Researcher: How does a binder grip a surface where acidic and basic side chains sit side by side, with only a little nonpolar surface between them? That is the problem at this helix-and-strand site on an ABM domain-containing protein from Phyllobacteriaceae.

The target sequence is: MTSTELTPQIVLIIEYEVAAENRPQFMKLMAESCIDTIADDGCERMELCQPVSGEDGSYVLTELWRDQSCIDRHRMKPGHSKVHEDIDALLSRKRVLKLNTFAVDGWTQAPPRLQNA

The starting nanobody is: QVQLQESGGGLVQPGGSLRLSCAASGSDLSLYGAGWYRQAPGKQREPVAISSVSGGTYYAEPVKGRFTISRDNAQNKVYLQMNSLKPEDTAVYYCWLEDDLTLASSWGQGTQVTVSS

Folding the sequences together gives this model.
Amino acid sequence: MTSTELTPQIVLIIEYEVAAENRPQFMKLMAESCIDTIADDGCERMELCQPVSGEDGSYVLTELWRDQSCIDRHRMKPGHSKVHEDIDALLSRKRVLKLNTFAVDGWTQAPPRLQNA
Amino acid sequence: QVQLQESGGGLVQPGGSLRLSCAASGSDLSLYGAGWYRQAPGKQREPVAISSVSGGTYYAEPVKGRFTISRDNAQNKVYLQMNSLKPEDTAVYYCWLEDDLTLASSWGQGTQVTVSS
């Protein structure tokens, strides 16, 4: 079974800061982008988040992708570049972390009885 | 800071061929996704071909089988071989790099390709 090792996946963590006047349009474009992206082959999880407390206008997008080839094909979609340019124009700050997961048995699935913990 | 310079554009008859070249300076090309985009008059800039850091190549549907992207990391160059050119391929072609860790994009100034009889 060592030849069937878990393969590292790709996590993107994208932090946004958005001035108050741009937040409605940011949320509109981001919602449309997220709906399109989660439908692509290999996008396995996508969440747009905000801090539990603190100032309005901070957002974090998390994406889990099966591998780089899936991201590359997503990038080839018509309109992808334009949507990202439009979102970027609304930001006061953006930070991207691109990460590999550790491919370790048992780390990527909840234990069967997690709900009783 | 990465700088990109395209060359090889020009006027060609339908059915002809051109080879675009992009010289990258200021960084190691092996650390980047690389590609070609194009923008026809009155249209949005669209992806044409991508050479991934992982070694994969990806093509827009209208150019599959006719265009070939390649890279020479030792010479810091990216190429686009364009065969069987059609009038619909007329556009400004842009070299594109993406930092694999930060996803920051760099763009060339563009080279005109015109396919006309």
């Amino acid at each position: 079974m060592t030849s069937t090792e878990l393969t590292p996946q790709i996590v993107l963590i994208i932090e946004y800061e958005v001035a108050a006047e741009n937040r409605p349009q940011f949320m509109k474009l981001m919602a449309e982008s997220c709906i399109d992206t989660i439908a692509d082959d290999g996008c396995e999880r996508m969440e747009l988040c905000q801090p539990v407390s603190g100032e309005d206008g901070s957002y974090v997008l998390t994406e889990l992708w099966r591998d780089q080839s899936c991201i590359d094909r997503h990038r080839m979609k018509p309109g992808h570049s334009k949507v990202h340019e439009d979102i970027d124009a609304l930001l006061s700050r953006k930070r991207v972390l691109k990460l590999n997961t550790f491919a370790v048995d048992g780390w990527t699935q909840a234990p069967p009885r997690l709900q009783n913990a | 800071q990465v700088q990109l310079q395209e060359s090889g554009g020009g006027l060609v008859q339908p059915g002809g061929s051109l080879r675009l070249s992009c010289a990258a300076s200021g960084s190691d090309l092996s650390l980047y996704g690389a590609g070609w985009y194009r923008q026809a008059p009155g249209k949005q800039r669209e992806p044409v071909a991508i050479s991934s850091v992982s070694g994969g190549t990806y093509y827009a549907e209208p150019v599959k089988g006719r265009f070939t992207i390649s890279r020479d990391n030792a010479q810091n160059k990216v190429y686009l071989q364009m065969n069987s050119l059609k009038p619909e391929d007329t556009a400004v072609y842009y070299c594109w790099l993406e930092d694999d860790l930060t996803l920051a994009s760099s763009w060339g100034q563009g080279t005109q390709v015109t396919v006309s009889s």

Modeller: All structures and outcomes here are model predictions, untested by experiment. Numbering runs sequentially along each chain, without an antibody scheme. Each candidate is compared with the template, the best design so far.

Researcher: What happens with Gly33 to Ser in the binder's CDR1? The glycine has no lasting target contact.

Modeller: Predicted binding is improved, and this becomes the template. Ser33 only grazes target Arg75, so contacts hardly explain the gain.

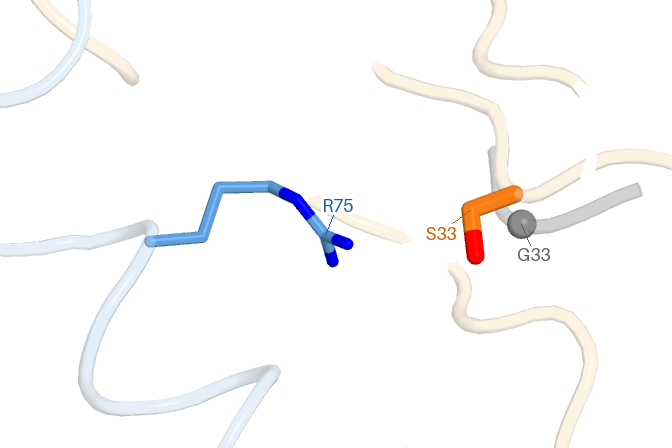
Gly33 to Ser near Arg75, with the old side chain gray, the new one orange and target residues blue. These views use one predicted model apiece and draw its polar contacts as dashes; the discussion ignores those that don't recur across predictions.

Researcher: And Ser54 to Asp in CDR2, where the serine rests against target Gln68?

Modeller: Computed binding goes down. Asp54 still meets Gln68 but brings negative charge near target Asp72, which loses its hydrogen bond with binder Tyr58. Repulsion in this pose is a plausible cause.

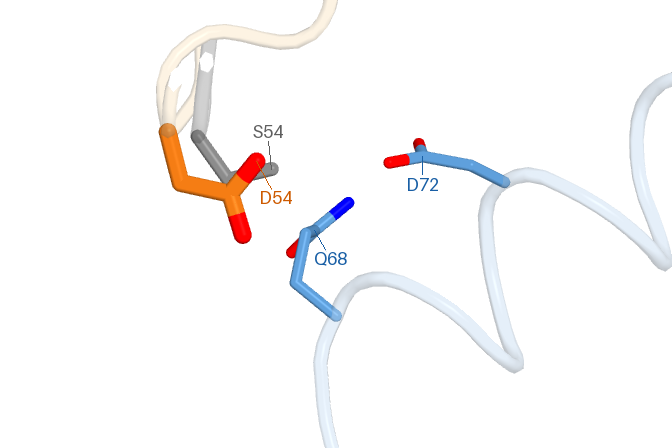
Ser54 to Asp, with target Gln68 and Asp72.

Researcher: What about Ile50 to Phe with Leu103 to Tyr? Ile50 in CDR2 lies against target Arg75 and Met76, and Leu103 in CDR3 against target Leu12 and Val96.

Modeller: That candidate underperforms badly in silico. No reliable binding arrangement emerges. Either ring might be too bulky, but their effects cannot be separated.

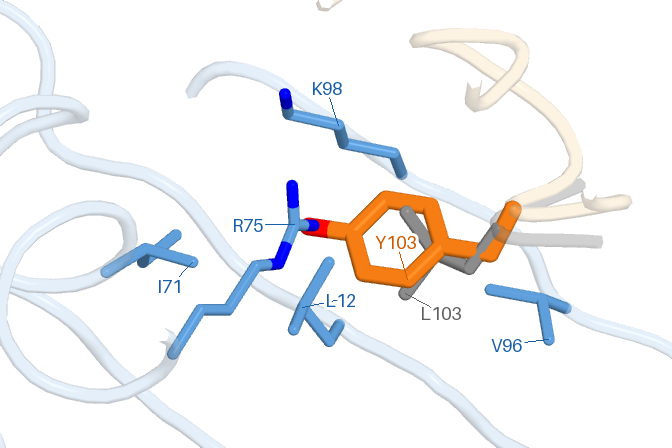
Leu103 to Tyr, with target Leu12, Ile71, Arg75, Val96 and Lys98.

Researcher: Suppose Leu103 goes to Val, together with Ser52 to Ala in CDR2. That serine hydrogen-bonds to target Asp72.

Modeller: Predicted binding is reduced. Ala52 touches Asp72 but has no hydroxyl to offer it. Val103 lies against target Arg75, while binder Ile50 and Trp96 lose their hold on that arginine. Either the missing bond or the repacking could be responsible.

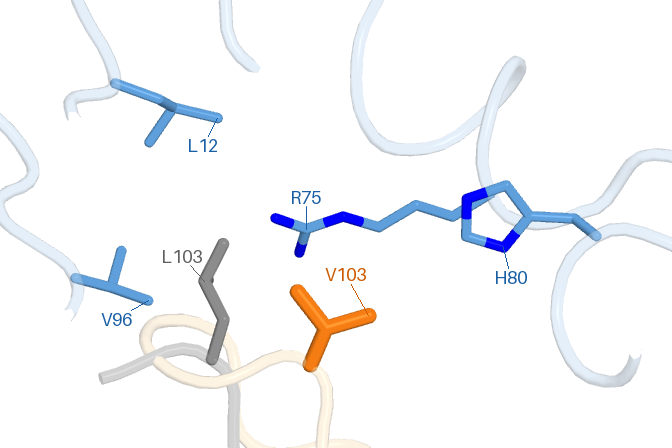
Leu103 to Val, with target Leu12, Arg75, His80 and Val96.

Researcher: How do Leu101 to Ala and Ala104 to Pro fare in CDR3? Leu101 brushes target Val96 and Lys98, while Ala104 has no steady partner.

Modeller: The pair outperforms the template in silico and is carried forward. The pose shifts: Ala101 skims target Lys94, Arg95 and Val96, and Pro104 has no steady contact. Binder Ser33 gains hydrogen bonds to target Gln68 and Asp72, and binder Tyr37 meets target Ser81. The binder gives up Tyr58's bond to Asp72, Asp100's salt bridge to Lys98 and Leu103's contact with Val96. Proline restricts the backbone and alanine needs less room, so together they may reseat the loop.

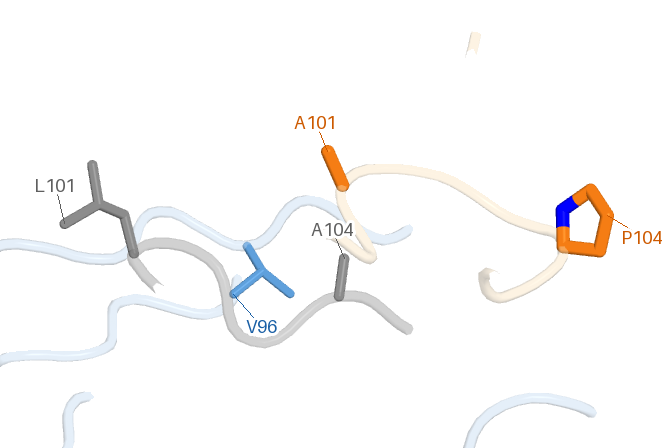
Leu101 to Ala and Ala104 to Pro near target Val96, with the old binder laid onto the new pose.

Researcher: What of that Ala101 to Asp, plus Tyr58 to Asp? Tyr58 in CDR2 covers target Ser69, Asp72, Arg73 and Met76.

Modeller: Computed binding goes down sharply. Asp101 hydrogen-bonds to the backbone of target Val96, but Asp58 only grazes Arg73 and Met76. The lost nonpolar cover may outweigh the new bond, though either mutation could hurt.

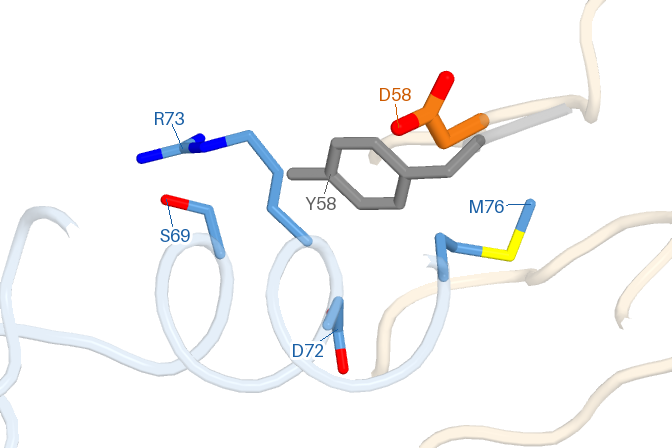
Tyr58 to Asp, with target Ser69, Asp72, Arg73 and Met76.

Researcher: And Ile50 to Leu with Ser52 to Ala? Ile50 now sits against target Asp72 and Met76, and Ser52 still bonds to Asp72.

Modeller: This is expected to be a much weaker binder. The model cannot place it with confidence. Both candidates lacking the Ser52 hydroxyl do poorly, which suggests it matters, but leucine's different branching could also contribute.

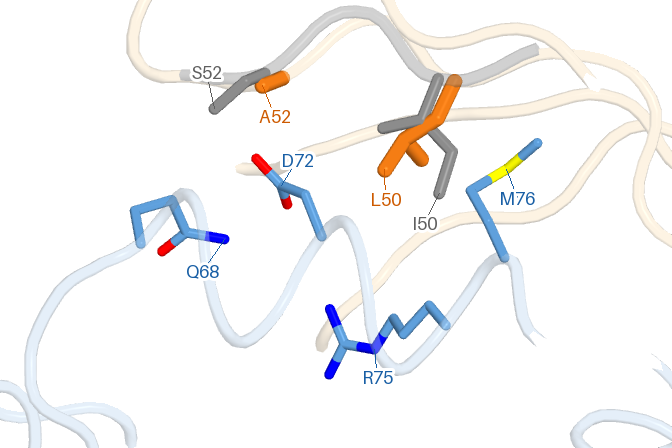
Ile50 to Leu and Ser52 to Ala, with target Gln68, Asp72, Arg75 and Met76.

Researcher: What if Ser54 to Asp comes with Tyr58 to Leu? The serine still meets target Gln68, and the tyrosine spans target Ser69, Asp72, Arg73 and Met76.

Modeller: Computed binding goes up, and both mutations enter the template. Leu58 keeps contact with Asp72, Arg73 and Met76, while Asp54 only brushes Gln68 and Ser69. Leucine may suit the methionine and the arginine's carbon stem, and the aspartate seems to avoid its earlier repulsion from Asp72. Neither can take sole credit.

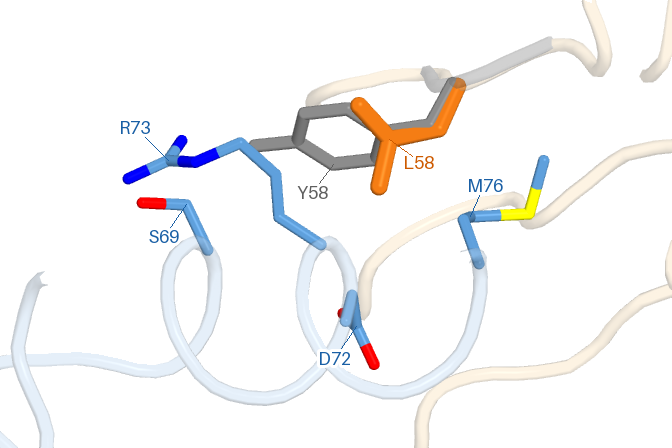
Tyr58 to Leu, with target Ser69, Asp72, Arg73 and Met76.

Researcher: How about Ser33 to Thr and Leu103 to Trp? Ser33 bonds to target Gln68 and Asp72, and Leu103 now nestles against target Asp88, Leu91, Arg93 and Lys94.

Modeller: Predicted binding is greatly reduced. Thr33 loses both hydrogen bonds, and binder Tyr37 leaves target Ser81. Trp103 bonds to Asp88 and touches Lys94. Threonine's extra methyl may misalign the hydroxyl, or the large ring may displace the binder.

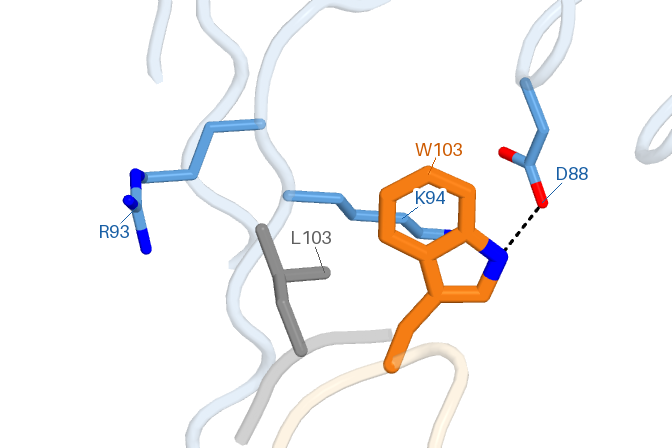
Leu103 to Trp near target Asp88, Arg93 and Lys94, with the old binder laid onto the new pose.

Researcher: What does Gly56 to Glu do in CDR2, where glycine has no steady contact?

Modeller: Predicted binding is essentially unchanged, so the template stays. Glu56 forms a salt bridge with target Arg73 and a hydrogen bond with target Ser69. Binder Ile50 gains contact with target Arg75, and binder Asp54 bonds to the Ser69 backbone. However, Asp54 also nears the like-charged target Asp67, and binder Tyr37 loses target Ser81. Gains and losses may cancel, and charged groups pay a price for shedding water.

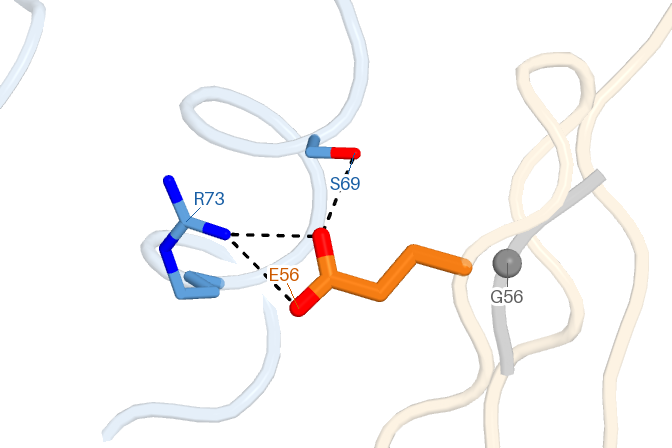
Gly56 to Glu, with target Ser69 and Arg73.

Researcher: And Leu58 to Thr, where leucine covers target Asp72, Arg73 and Met76?

Modeller: Computed binding goes down steeply. Thr58 touches the same residues and binder Ile50 gains target Arg75, but binder Ser33 loses its bond to Asp72. This mutation stands alone, so the position clearly matters to the prediction. A shorter, more polar side chain probably covers the patch less well.

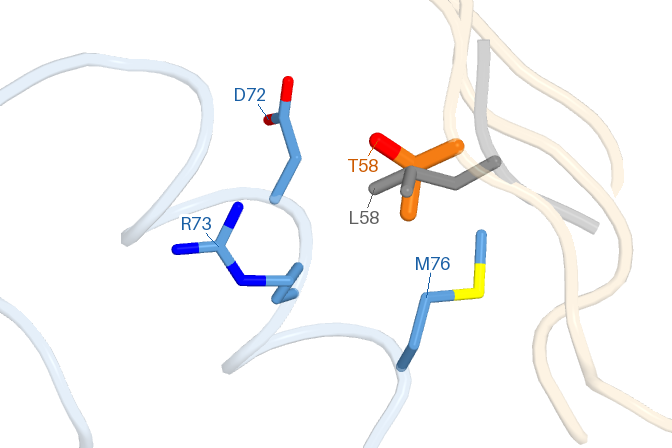
Leu58 to Thr, with target Asp72, Arg73 and Met76.

Researcher: What about Gly56 to Glu with Asp100 to Glu in CDR3? Neither template residue has a lasting contact.

Modeller: The candidate performs about level with the template in silico and is not kept. Glu56 again engages target Ser69 and Arg73, while Glu100 finds no partner. Binder Asp54 bonds to Ser69 but nears target Asp67, and binder Tyr37 and Arg45 lose target Ser81 and Glu85, respectively. It looks like another even trade.

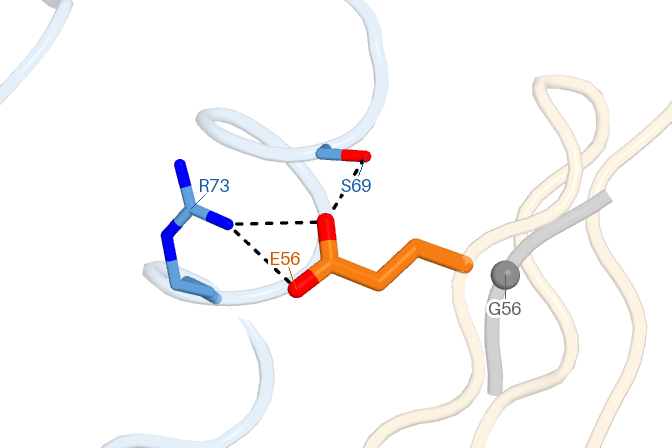
Gly56 to Glu, with target Ser69 and Arg73.

Researcher: Take Ile50 to Trp with Leu58 to Phe. Both template residues touch target Asp72 and Met76, and Leu58 also meets Arg73.

Modeller: Predicted binding is severely reduced. No dependable pose is found. Two larger rings may overcrowd the same stretch of helix.

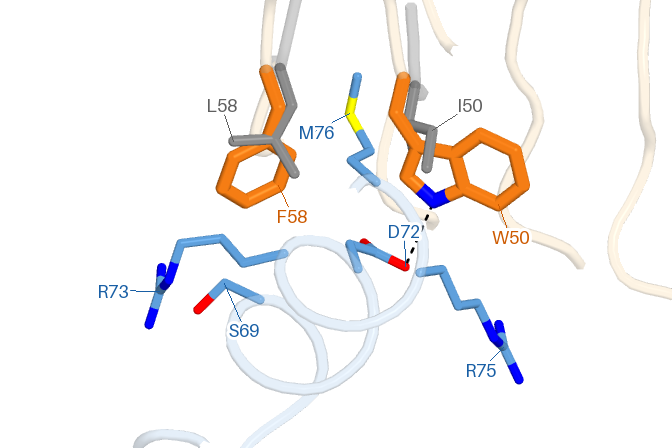
Ile50 to Trp and Leu58 to Phe, with target Ser69, Asp72, Arg73, Arg75 and Met76.

Researcher: And the contact-free Gly56 to Glu with Leu103 to Ala? The leucine lies against target Asp88, Leu91, Arg93 and Lys94.

Modeller: Computed binding holds about steady, and the template stands. Glu56 makes its usual bonds to target Ser69 and Arg73, with similar gains and losses elsewhere, while Ala103 has no steady contact. Since Glu56 alone is neutral, Leu103's packing appears dispensable, at least alongside it.

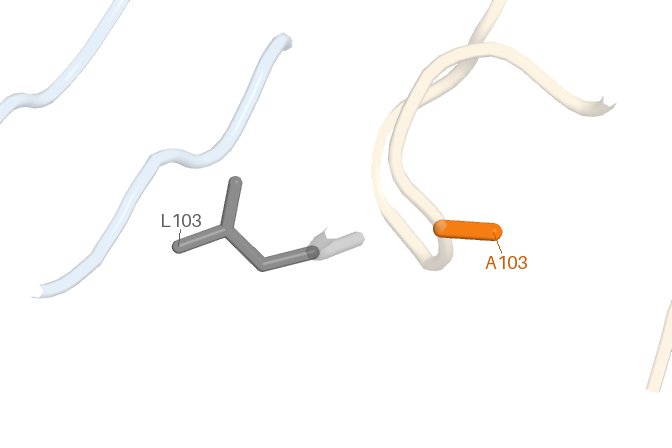
Leu103 to Ala, with the old binder laid onto the new pose and no target residue close enough to draw.

Researcher: What comes of Asp54 to Thr and Ser105 to His? Asp54 skims target Gln68 and Ser69, and Ser105 in CDR3 hydrogen-bonds to target Asp88.

Modeller: That is expected to be a weaker binder. Thr54 settles against Gln68 and binder Arg45 gains a backbone hydrogen bond with target Ser81, but His105 merely brushes Asp88. Losing the serine's bond may be the cost, though removing Asp54 could matter too.

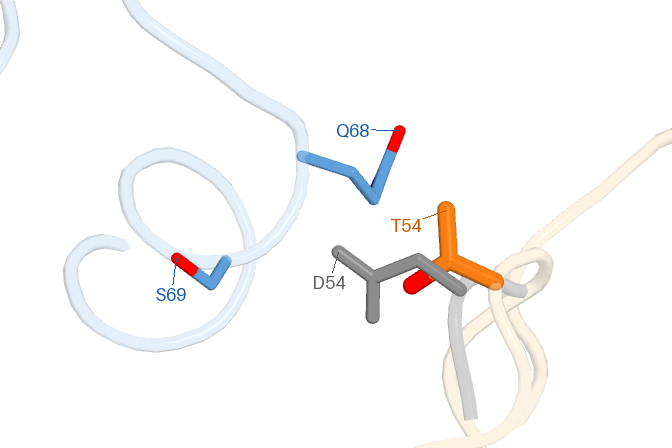
Asp54 to Thr, with target Gln68 and Ser69.

Researcher: And Asp54 to Gln with Leu31 to Gln? Leu31 in CDR1 lightly touches target Lys98.

Modeller: This pair underperforms by a wide margin in silico. Gln54 rests against target Gln68, and Gln31 has no lasting contact. These small changes do not explain so large a drop.

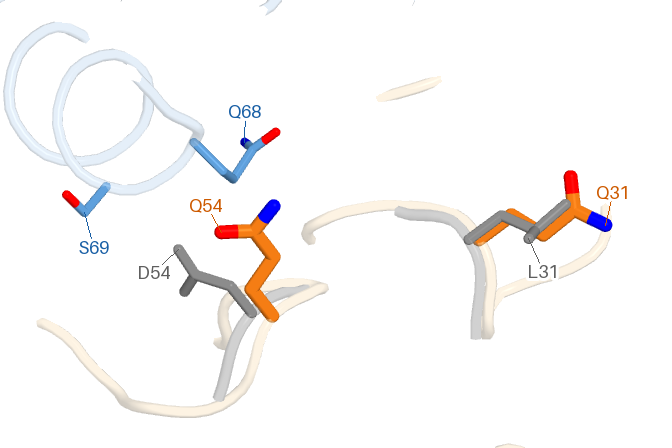
Asp54 to Gln and Leu31 to Gln, with target Gln68 and Ser69.

Researcher: How does Asp54 to Phe fare with Leu103 to Trp, starting from those same template contacts?

Modeller: Computed binding goes far down. Phe54 meets target Gln68, and Trp103 keeps leucine's partners while adding target Ser92. Binder Asp100 reaches target Val96, but binder Glu98 loses its packing against target Lys98. Broader contact is no guarantee, perhaps because the rings cover polar groups without satisfying them.

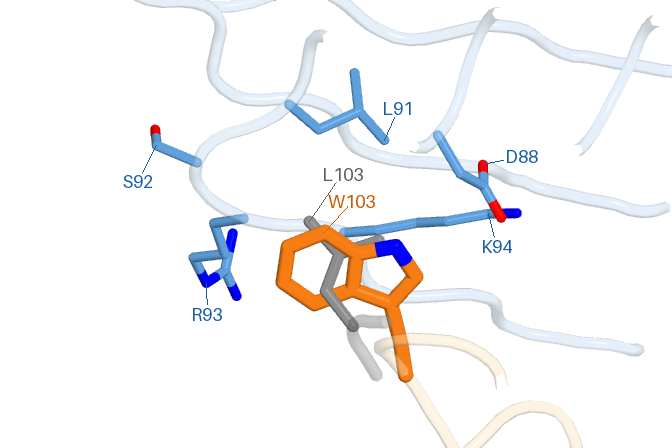
Leu103 to Trp, with target Asp88, Leu91, Ser92, Arg93 and Lys94.

Researcher: What about that Leu103 to Phe, with Glu98 to Arg? Glu98 in CDR3 forms salt bridges with target Arg75 and Lys98 and bonds to target Gln68, though it sits near target Asp72.

Modeller: A far weaker binder is expected. Its placement becomes uncertain. Arginine would put positive charge between two positive partners, a likely cause, although Phe103 may contribute.

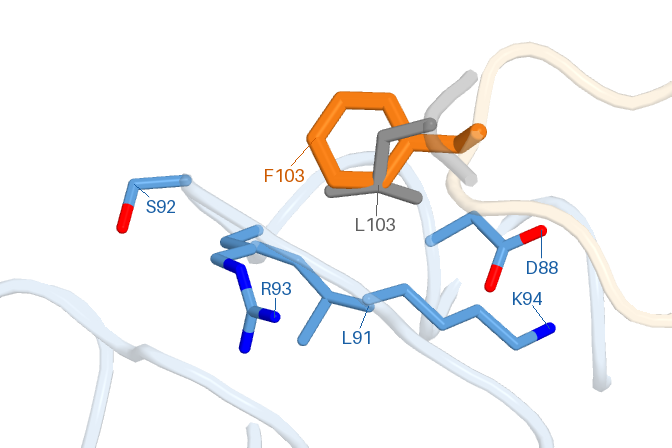
Leu103 to Phe, with target Asp88, Leu91, Ser92, Arg93 and Lys94.

Researcher: And that bridging Glu98 to Trp, with Leu58 to Tyr over target Asp72, Arg73 and Met76?

Modeller: Predicted binding is heavily reduced. Again no trustworthy pose appears. Earlier templates dock with Tyr58, so suspicion falls mainly on Trp98, which adds bulk and cannot form salt bridges.

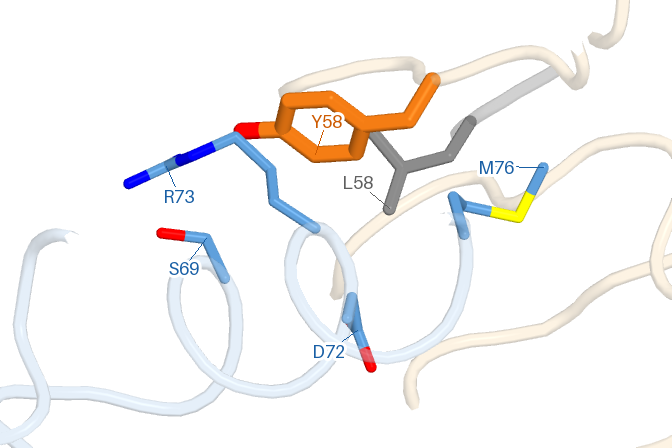
Leu58 to Tyr, with target Ser69, Asp72, Arg73 and Met76.

Researcher: Which design comes out best overall?

Modeller: The template carrying Gly33 to Ser, Ser54 to Asp, Tyr58 to Leu, Leu101 to Ala and Ala104 to Pro. It far outperforms the start in silico, although its interface is predicted with only moderate confidence.

Its sequence is: QVQLQESGGGLVQPGGSLRLSCAASGSDLSLYSAGWYRQAPGKQREPVAISSVDGGTLYAEPVKGRFTISRDNAQNKVYLQMNSLKPEDTAVYYCWLEDDATLPSSWGQGTQVTVSS

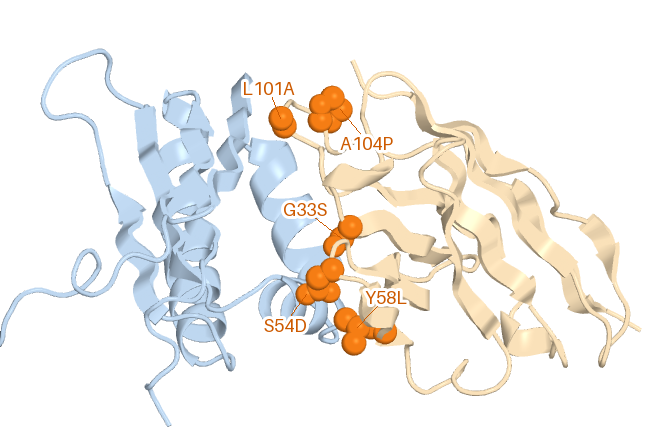
The whole final complex, with the target pale blue, the binder pale orange and side chains that differ from the start as orange spheres.

Researcher: So what does this target want from a binder?

Modeller: The predictions favor small hydroxyls facing its acids: binder Ser33 and Ser52 at target Asp72, and binder Ser105 at target Asp88. They favor medium-sized nonpolar side chains, binder Ile50 and Leu58, over target Met76, and an acid at binder position 98 between target Arg75 and Lys98. In CDR3 they favor Ala101 with Pro104, a pairing that leaves Ala101 bonding backbone to backbone with target Val96. Binder Asp54 is favored only in the later pose alongside Leu58.

An extra salt bridge from binder position 56 brings no predicted gain, and position 103 tolerates alanine alongside it. The predictions argue against short polar residues at binder position 58, losing the acid at 98, and aromatic rings at 50 or 103. Most of these lessons come from paired mutations, so the firmest are serine over glycine at 33 and leucine over threonine at 58.